# Tuning a nanobody against cytochrome b5 domain-containing protein 1

The target is cytochrome b5 domain-containing protein 1, from Gnathostomata: MSRSRFFTPSEVSSHNTADDLWVSLLGRVLDLSPLAQRHKGDALLLPLLESAGKDISSWFDPDTKDVRSQKN

The starting nanobody, numbered sequentially rather than by an antibody scheme: QVQLVESGGGLVQAGDSLTLSCAASGRTLGIIVVGWFRQHPGKEREFVASIYLPDNIKYYADSVKGRFTISRDDVKNMVYLQMNSLKPEDTAVYYCAALALEEDRDEYYIDVYWGQGTQVTVSS

Computed backbone of the complex, before any changes:
Amino acid sequence: MSRSRFFTPSEVSSHNTADDLWVSLLGRVLDLSPLAQRHKGDALLLPLLESAGKDISSWFDPDTKDVRSQKN
Amino acid sequence: QVQLVESGGGLVQAGDSLTLSCAASGRTLGIIVVGWFRQHPGKEREFVASIYLPDNIKYYADSVKGRFTISRDDVKNMVYLQMNSLKPEDTAVYYCAALALEEDRDEYYIDVYWGQGTQVTVSS
């Protein structure tokens, strides 16, 4: 679930565990803790867990919101 | 929303090969990860393989490594699980799952979506 309150990068980065998992995305902060709890230990979530507390905007095209290919 | 449909299951003999397909429809361009899971009779669902689409990184459960291969066809919006050297222990319902970004009324969500499953039965 995204939040509309402004958060600093330092605030976001402090939420960086599977039990307290935030990411920032295209100007929004998403609290992914409920998702991580529902899928605890699930390899499907590995990219999110590795990105905990970080910005994930580079995964997506900002205009279309399509997932980008990262071949380079 | 993302919708997933598995196909390609069936009855085969030990040693045979089988290819499962996962067809994605709806908001497919937000899919980040696709994975295969399986559920043996009376057991909890277990991870089989996954593919992280942005950089094509693949993961496999130890029990299938070297026998199963996950792959993708972005034109057809398909993900495949090639299963070689099948064993009776591979008998299960196989599920496709996707981790995907959704946008609804200026809010972003990331969630997991599941297919309905396809039965694979390997007789000895």
């Amino acid at each position: 679930m995204s939040r509309s309150r402004f958060f600093t990068p330092s605030e976001v980065s402090s939420h960086n565990t599977a039990d307290d998992l935030w990411v920032s995305l295209l100007g929004r902060v998403l609290d992914l803790s409920p998702l991580a709890q529902r899928h605890k230990g699930d390899a499907l979530l590995l990219p999110l867990l590795e990105s905990a507390g970080k910005d994930i905007s580079s995964w997506f095209d900002p205009d279309t919101k399509d997932v980008r290919s990262q071949k380079n | 929303q993302v919708q997933l449909v598995e196909s390609g299951g069936g009855l085969v003999q030990a040693g045979d090969s089988l290819t499962l397909s996962c067809a994605a429809s709806g908001r497919t361009l937000g899919i980040i990860v696709v994975g295969w899971f399986r559920q043996h009779p009376g057991k909890e669902r277990e991870f089989v393989a996954s593919i992280y689409l942005p950089d094509n990184i693949k993961y496999y459960a130890d029990s299938v490594k070297g026998r199963f291969t996950i792959s993708r066809d972005d034109v057809k919006n398909m993900v495949y699980l090639q299963m070689n050297s099948l064993k009776p222990e591979d008998t299960a319902v196989y599920y496709c799952a996707a981790l995907a970004l959704e946008e609804d009324r200026d809010e972003y969500y990331i969630d997991v979506y599941w297919g309905q499953g396809t039965q694979v039965t390997v007789s000895s």

Nothing here is measured; every structure and outcome is a computed prediction.

## CDR1 and CDR3

The first mutant, R27W/V112Q, underperforms the starting design in silico. In CDR1, R27 forms a salt bridge with target D66 and a hydrogen bond to the backbone of target K65, and tryptophan keeps neither. In CDR3, Q112 retains valine's contacts with target H39 and L44 and adds hydrogen bonds to H39 and D42. The lost charge pair may outweigh those gains, but the swaps cannot be separated. The starting design remains the incumbent, the best so far and the parent of the next mutant.

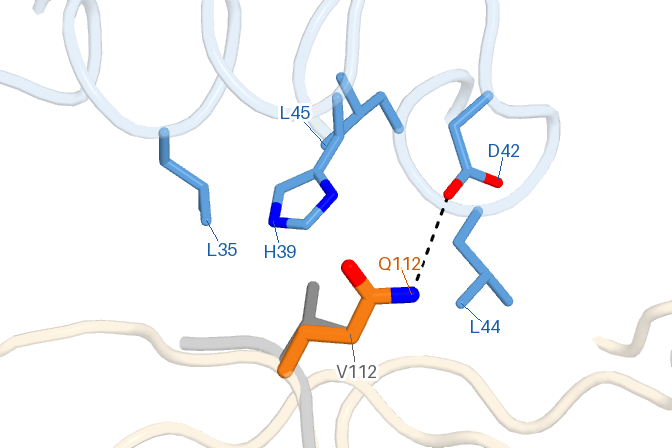
V112Q near target H39, D42 and L44, with the old side chain gray, the new one orange and target residues blue. Each close-up shows one of several predicted models, with close polar atoms joined by dashes; some don't hold up in repeat predictions, and the text doesn't count them.

With L99I/L101I in CDR3, predicted binding is far weaker. In the incumbent, L99 touches target L48, while L101 lies against target L25 and F60. Isoleucine branches closer to the backbone than leucine and may fit poorly, but the mutant has no reliably modelled binding geometry to inspect.

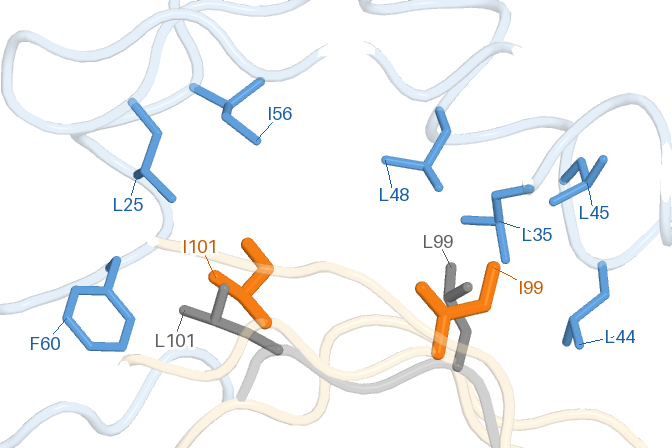
L99I/L101I with target L25, L48 and F60.

V33W/I110M is predicted to destabilize the complex severely. V33 in CDR1 normally meets target L44 and P47, and I110 in CDR3 sits among target L30, L32 and L48. A bulky tryptophan could crowd the first patch, or a flexible methionine could fill the second less well. Both are guesses, since this mutant's placement is also uncertain.

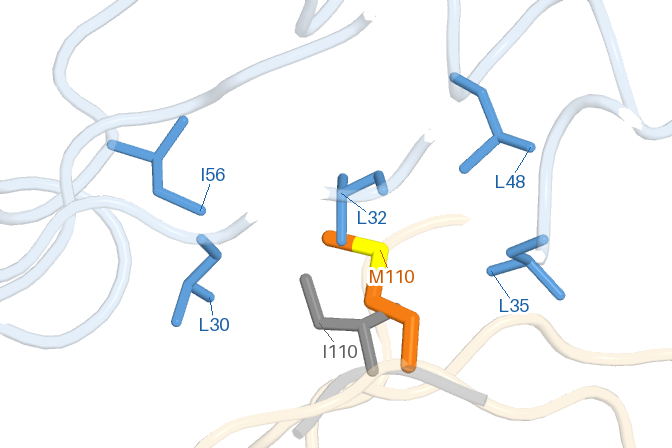
I110M among target L30, L32 and L48.

V112Y outperforms the incumbent in silico. Where valine reaches target H39 and L44, tyrosine also covers D42 and L45 and hydrogen-bonds to D42. A ring tipped with a hydroxyl seems well suited to this mix of leucines and polar groups. The gain comes even though binder R27 and D111 lose their salt bridges in this model, and Y112 is carried forward.

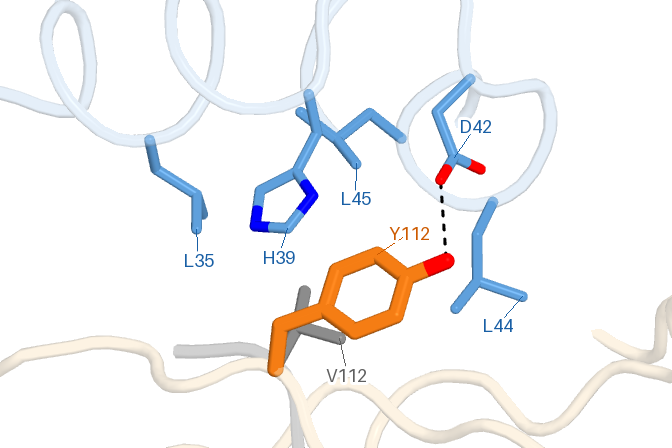
V112Y beside target H39, D42, L44 and L45.

For E107S/Y112T, predicted binding is much weaker. Binder position 107 only grazes target R28 with either side chain. T112 touches and hydrogen-bonds to target H39 but gives up D42, L44 and L45, while binder I110 loses target L30. Removing the ring is the likelier cause, although the pair does not isolate it.

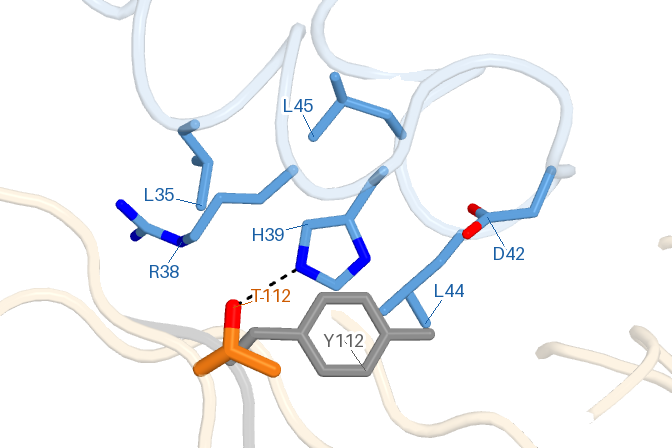
Y112T with target H39, D42, L44 and L45.

## CDR2 and the surface around target W59

The CDR2 mutant Y52F/P54Y is predicted to stabilize the complex. F52 stays against target P47 and W59, losing only the hydrogen bond to W59. Y54 keeps proline's contact with target W59, trades V67 for S58, R68 and Q70, and hydrogen-bonds to Q70. Broader coverage could explain the gain, as could removing a hydroxyl from a nonpolar spot. Both swaps enter the incumbent.

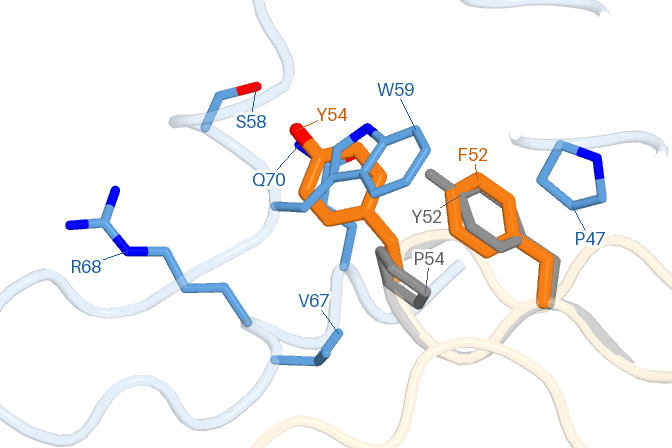
Y52F/P54Y near target P47, S58, W59, R68 and Q70.

L53A/Y59F leaves predicted binding about the same. L53 only skims target V67, R68 and S69, whereas alanine settles against V67. Binder F59 meets target L46 just as tyrosine does, suggesting that the hydroxyl is dispensable. As with any tie, the incumbent stays.

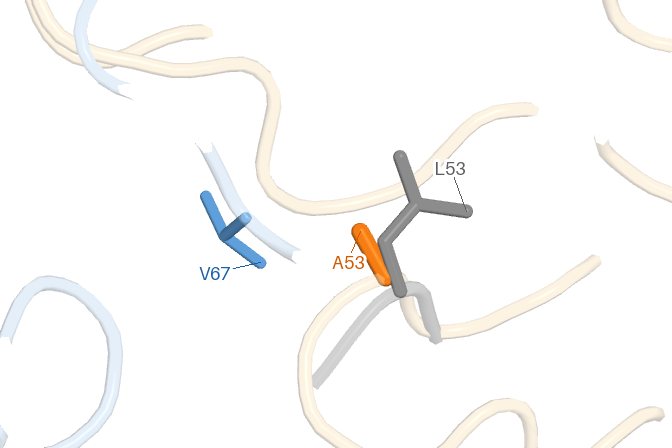
L53A beside target V67.

L53I/E107V also matches the incumbent in silico. Isoleucine makes closer contact with target V67, and binder position 107 stays at the fringe of target R28. Neither that extra contact nor the glutamate's charge appears to count for much.

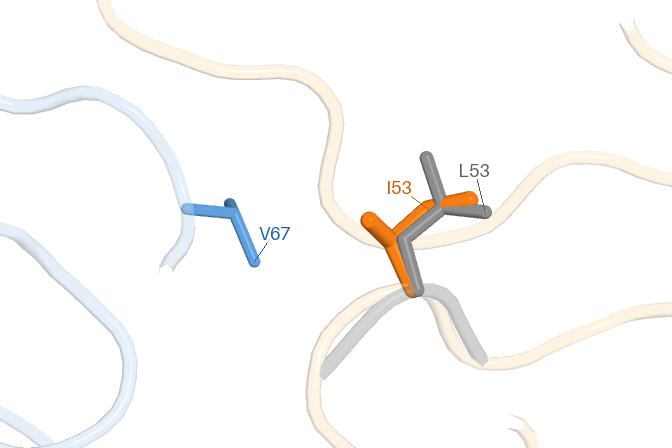
L53I next to target V67.

With L53P alone, predicted binding is weaker. P53 gains a backbone hydrogen bond to target Q70, and binder Y108 gains a hydrogen bond to target K65, so the contacts do not explain the result. Since alanine and isoleucine are tolerated here, proline's constraint on the CDR2 backbone is a plausible cause.

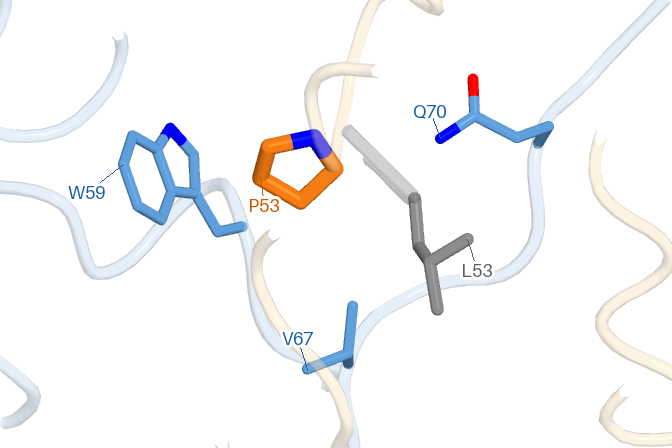
L53P with target W59, V67 and Q70.

## Along CDR3 and its neighboring loops

D55E/L99I has essentially no effect on predicted binding. Either acid at CDR2 position 55 merely brushes target Q70. I99 keeps the contacts that leucine now makes with target L44 and L45, and adds L48. This tolerance points to L101I as the trouble in L99I/L101I, though the surrounding design has changed since then.

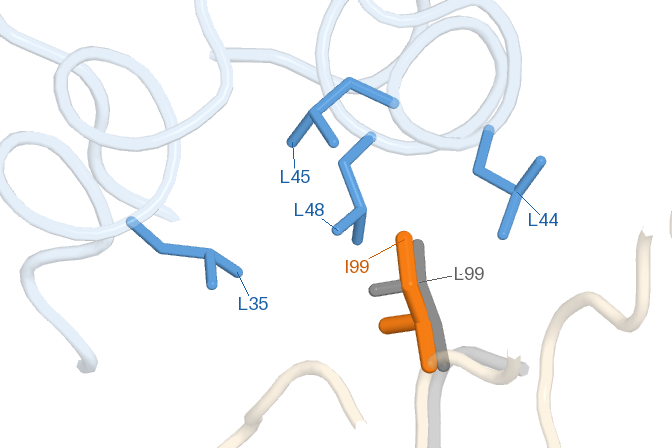
L99I among target L44, L45 and L48.

D106G performs on a par with the incumbent in silico. This CDR3 residue holds target R28 through a backbone hydrogen bond, which glycine preserves. The aspartate side chain apparently contributes little.

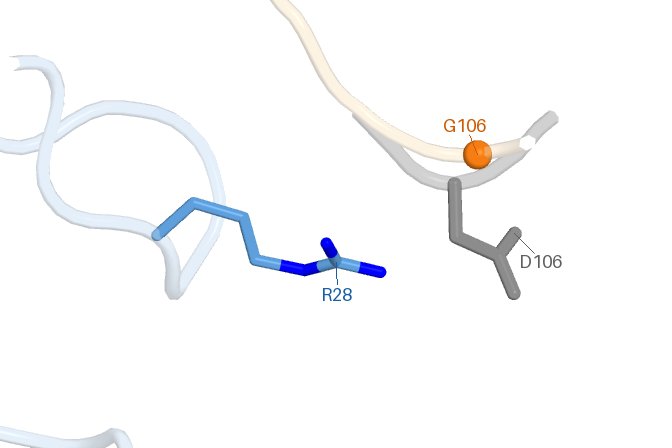
D106G beside target R28.

Y112E is predicted to destabilize the complex. Glutamate forms a salt bridge with target R38 and a hydrogen bond to H39, but sacrifices the ring's fit against target H39, D42, L44 and L45 and its bond to D42. This single swap suggests that a new charge pair cannot replace that coverage. Repulsion from target D42 may add to the cost.

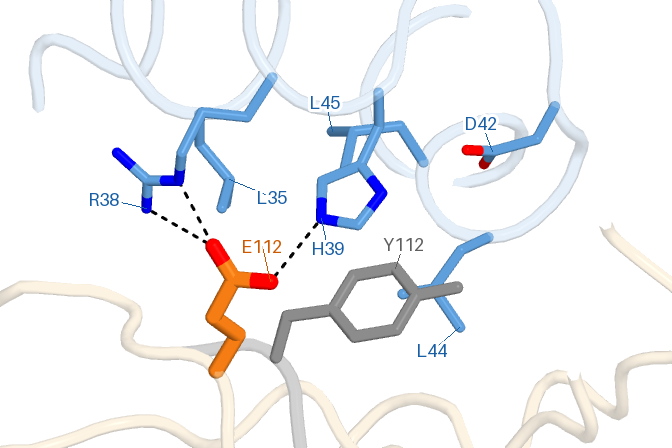
Y112E near target R38, H39, D42 and L44.

Predicted binding holds steady for Y54G/Y108W. G54 abandons tyrosine's contacts with target S58, W59, R68 and Q70. In CDR3, W108 keeps target L25, L26, R28 and K65 but loses L30. The contacts do not account for a tie: either the swaps offset each other, or the ring at 54 matters less than its footprint implies.

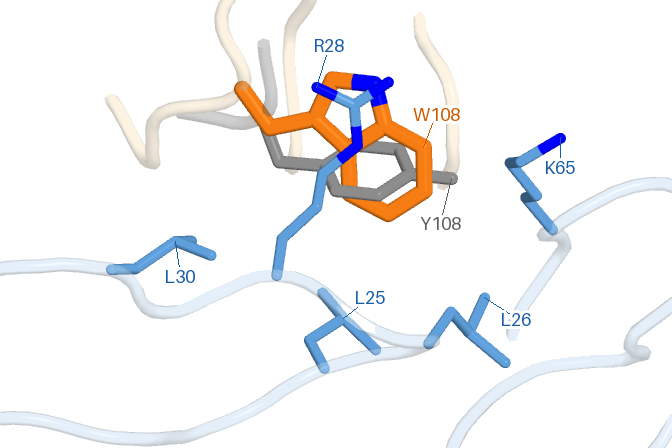
Y108W with target L25, L26, R28 and K65.

L29G/Y108L gives stronger predicted binding. In CDR1, G29 loses leucine's contact with target D66 and makes a backbone hydrogen bond with target V67, as L29 does in the starting design. L108 retains target L25, R28 and K65 while releasing L26 and L30. Elsewhere, binder E103 gains a salt bridge with target K65, and binder L53 a backbone hydrogen bond to target S69. Smaller side chains may let the loops settle more favorably, though neither swap can be credited alone. Both join the incumbent.

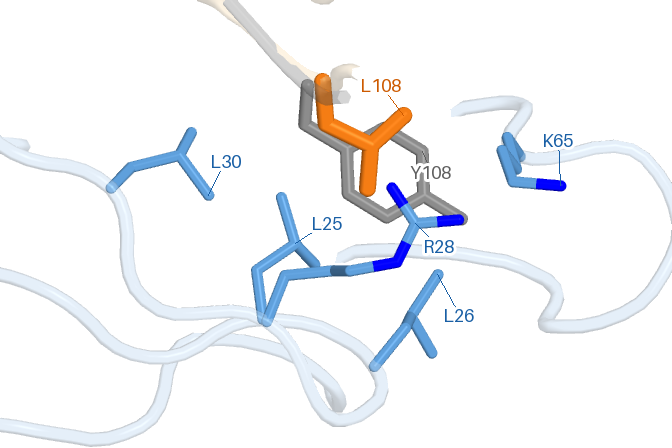
Y108L beside target L25, R28 and K65.

Y54F/E107G ties with this new incumbent in silico. F54 reproduces tyrosine's contacts with target S58, W59 and R68 and its backbone bond with Q70, so the hydroxyl looks unnecessary. G107 remains marginal to target R28, and binder D106 loses its bond to that arginine at no evident net cost.

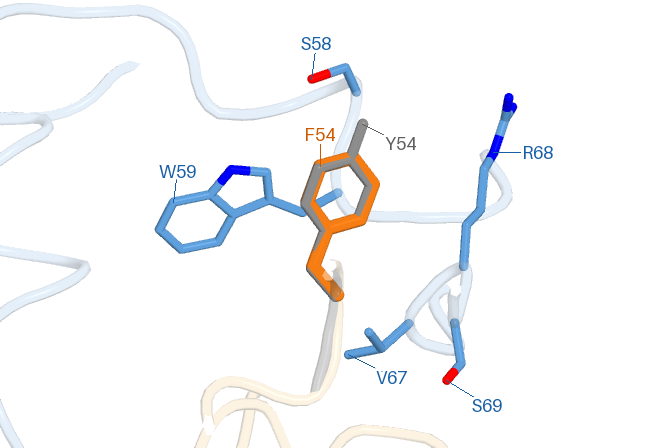
Y54F against target S58, W59 and R68.

## Around target D66, L44 and L30

R27W/G29Q underperforms in silico. The incumbent's R27 again has its salt bridge with target D66, along with hydrogen bonds to the backbone of target T64 and K65, and tryptophan forfeits them all. Q29 keeps the backbone bond with target V67 and touches D66. Both mutants containing R27W fall behind, which implicates the lost arginine, although each carries a second swap.

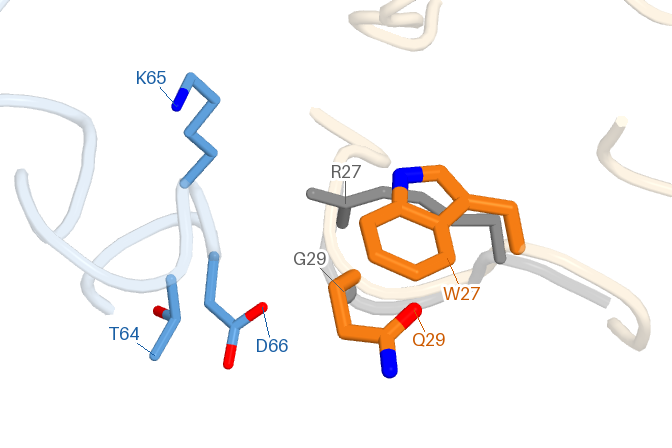
R27W/G29Q near target T64, K65 and D66.

For V33D/L99E, predicted binding is far weaker. Both new side chains still reach target L44, but D33 loses target P47 and E99 loses target L45, as does binder Y112. The likely penalty is stripping water from carboxylates to set them against a nonpolar surface with no compensating charge.

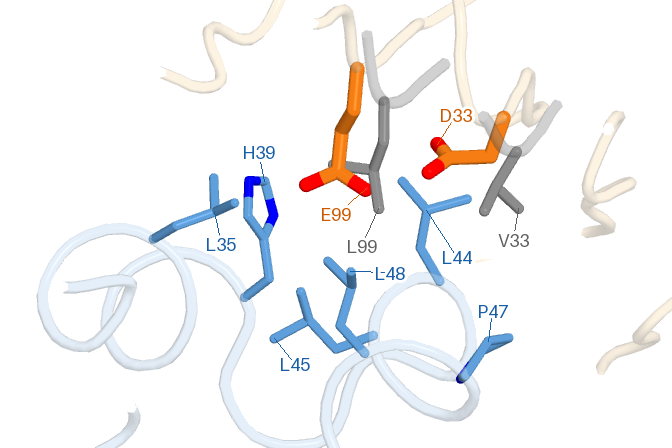
V33D/L99E with target L44, L45 and P47.

L53I/Y109I is predicted to leave the complex about as stable as before. I53 exchanges a backbone hydrogen bond to target S69 for contact with V67. Position 109 in CDR3 hardly reaches target L30 with either side chain, which may be why its ring is not missed.

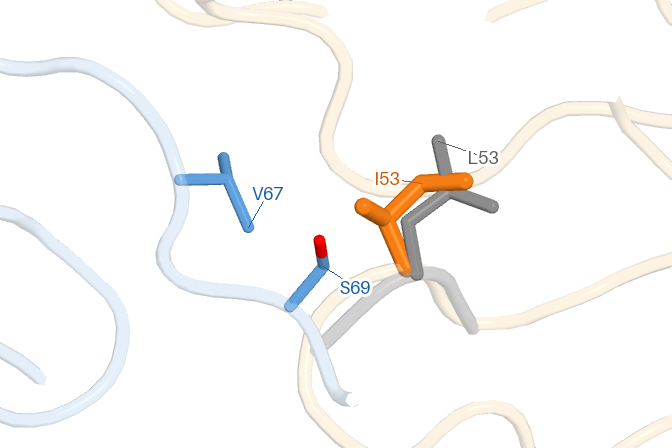
L53I with target V67 and S69.

S50R in CDR2 makes no appreciable difference to predicted binding. Serine sits at the edge of target A43 and L44, whereas arginine stretches across L44, L46 and P47. The added contact may be cancelled by the cost of placing a charge on nonpolar residues, and the incumbent stands.

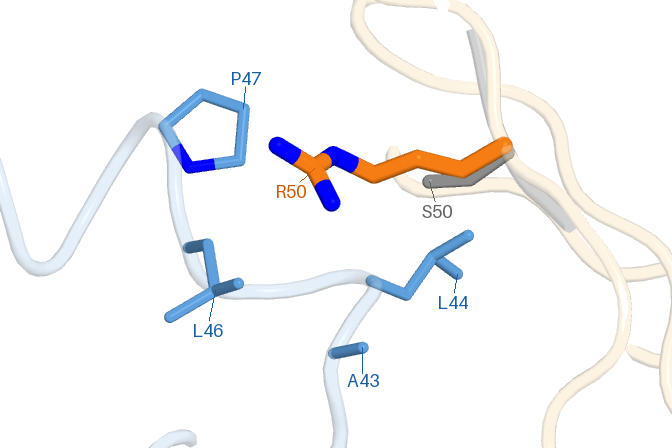
S50R near target A43, L44, L46 and P47.

## The whole interface

The best design overall is L29G/Y52F/P54Y/Y108L/V112Y, which far outperforms the starting nanobody in silico and has a confidently predicted interface.

Its sequence is: QVQLVESGGGLVQAGDSLTLSCAASGRTGGIIVVGWFRQHPGKEREFVASIFLYDNIKYYADSVKGRFTISRDDVKNMVYLQMNSLKPEDTAVYYCAALALEEDRDELYIDYYWGQGTQVTVSS

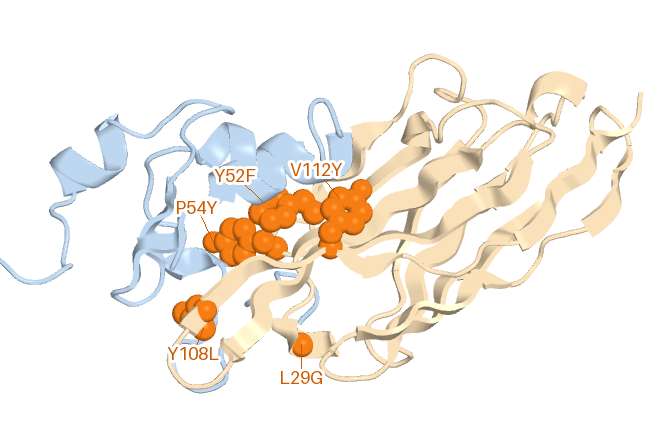
The final complex, with the target pale blue, the binder pale orange and side chains that differ from the start as orange spheres.

The predictions favor a binder with a nonpolar center. Binder V33 and L99 cover target L44, L45 and P47, binder L101 meets target L25 and F60, and binder I110 sits among target L30, L32, L35 and L48. The clearest single preference is tyrosine at binder position 112, which covers target leucines while hydrogen-bonding to target D42.

Around that center, the models favor keeping R27 opposite target D66. They also favor F52 with Y54 near target W59, and G29 with L108, although these gains are established only as pairs. Binder positions 50, 55, 106, 107 and 109 appear more forgiving, as does 53 apart from proline.

The predictions argue against acids at binder positions 33 and 99, replacing Y112 with a smaller polar or charged residue, and tryptophan at 27. Even nonpolar swaps at 33, 101 and 110 call for caution, because this target seems to demand the right shape as well as hydrophobicity.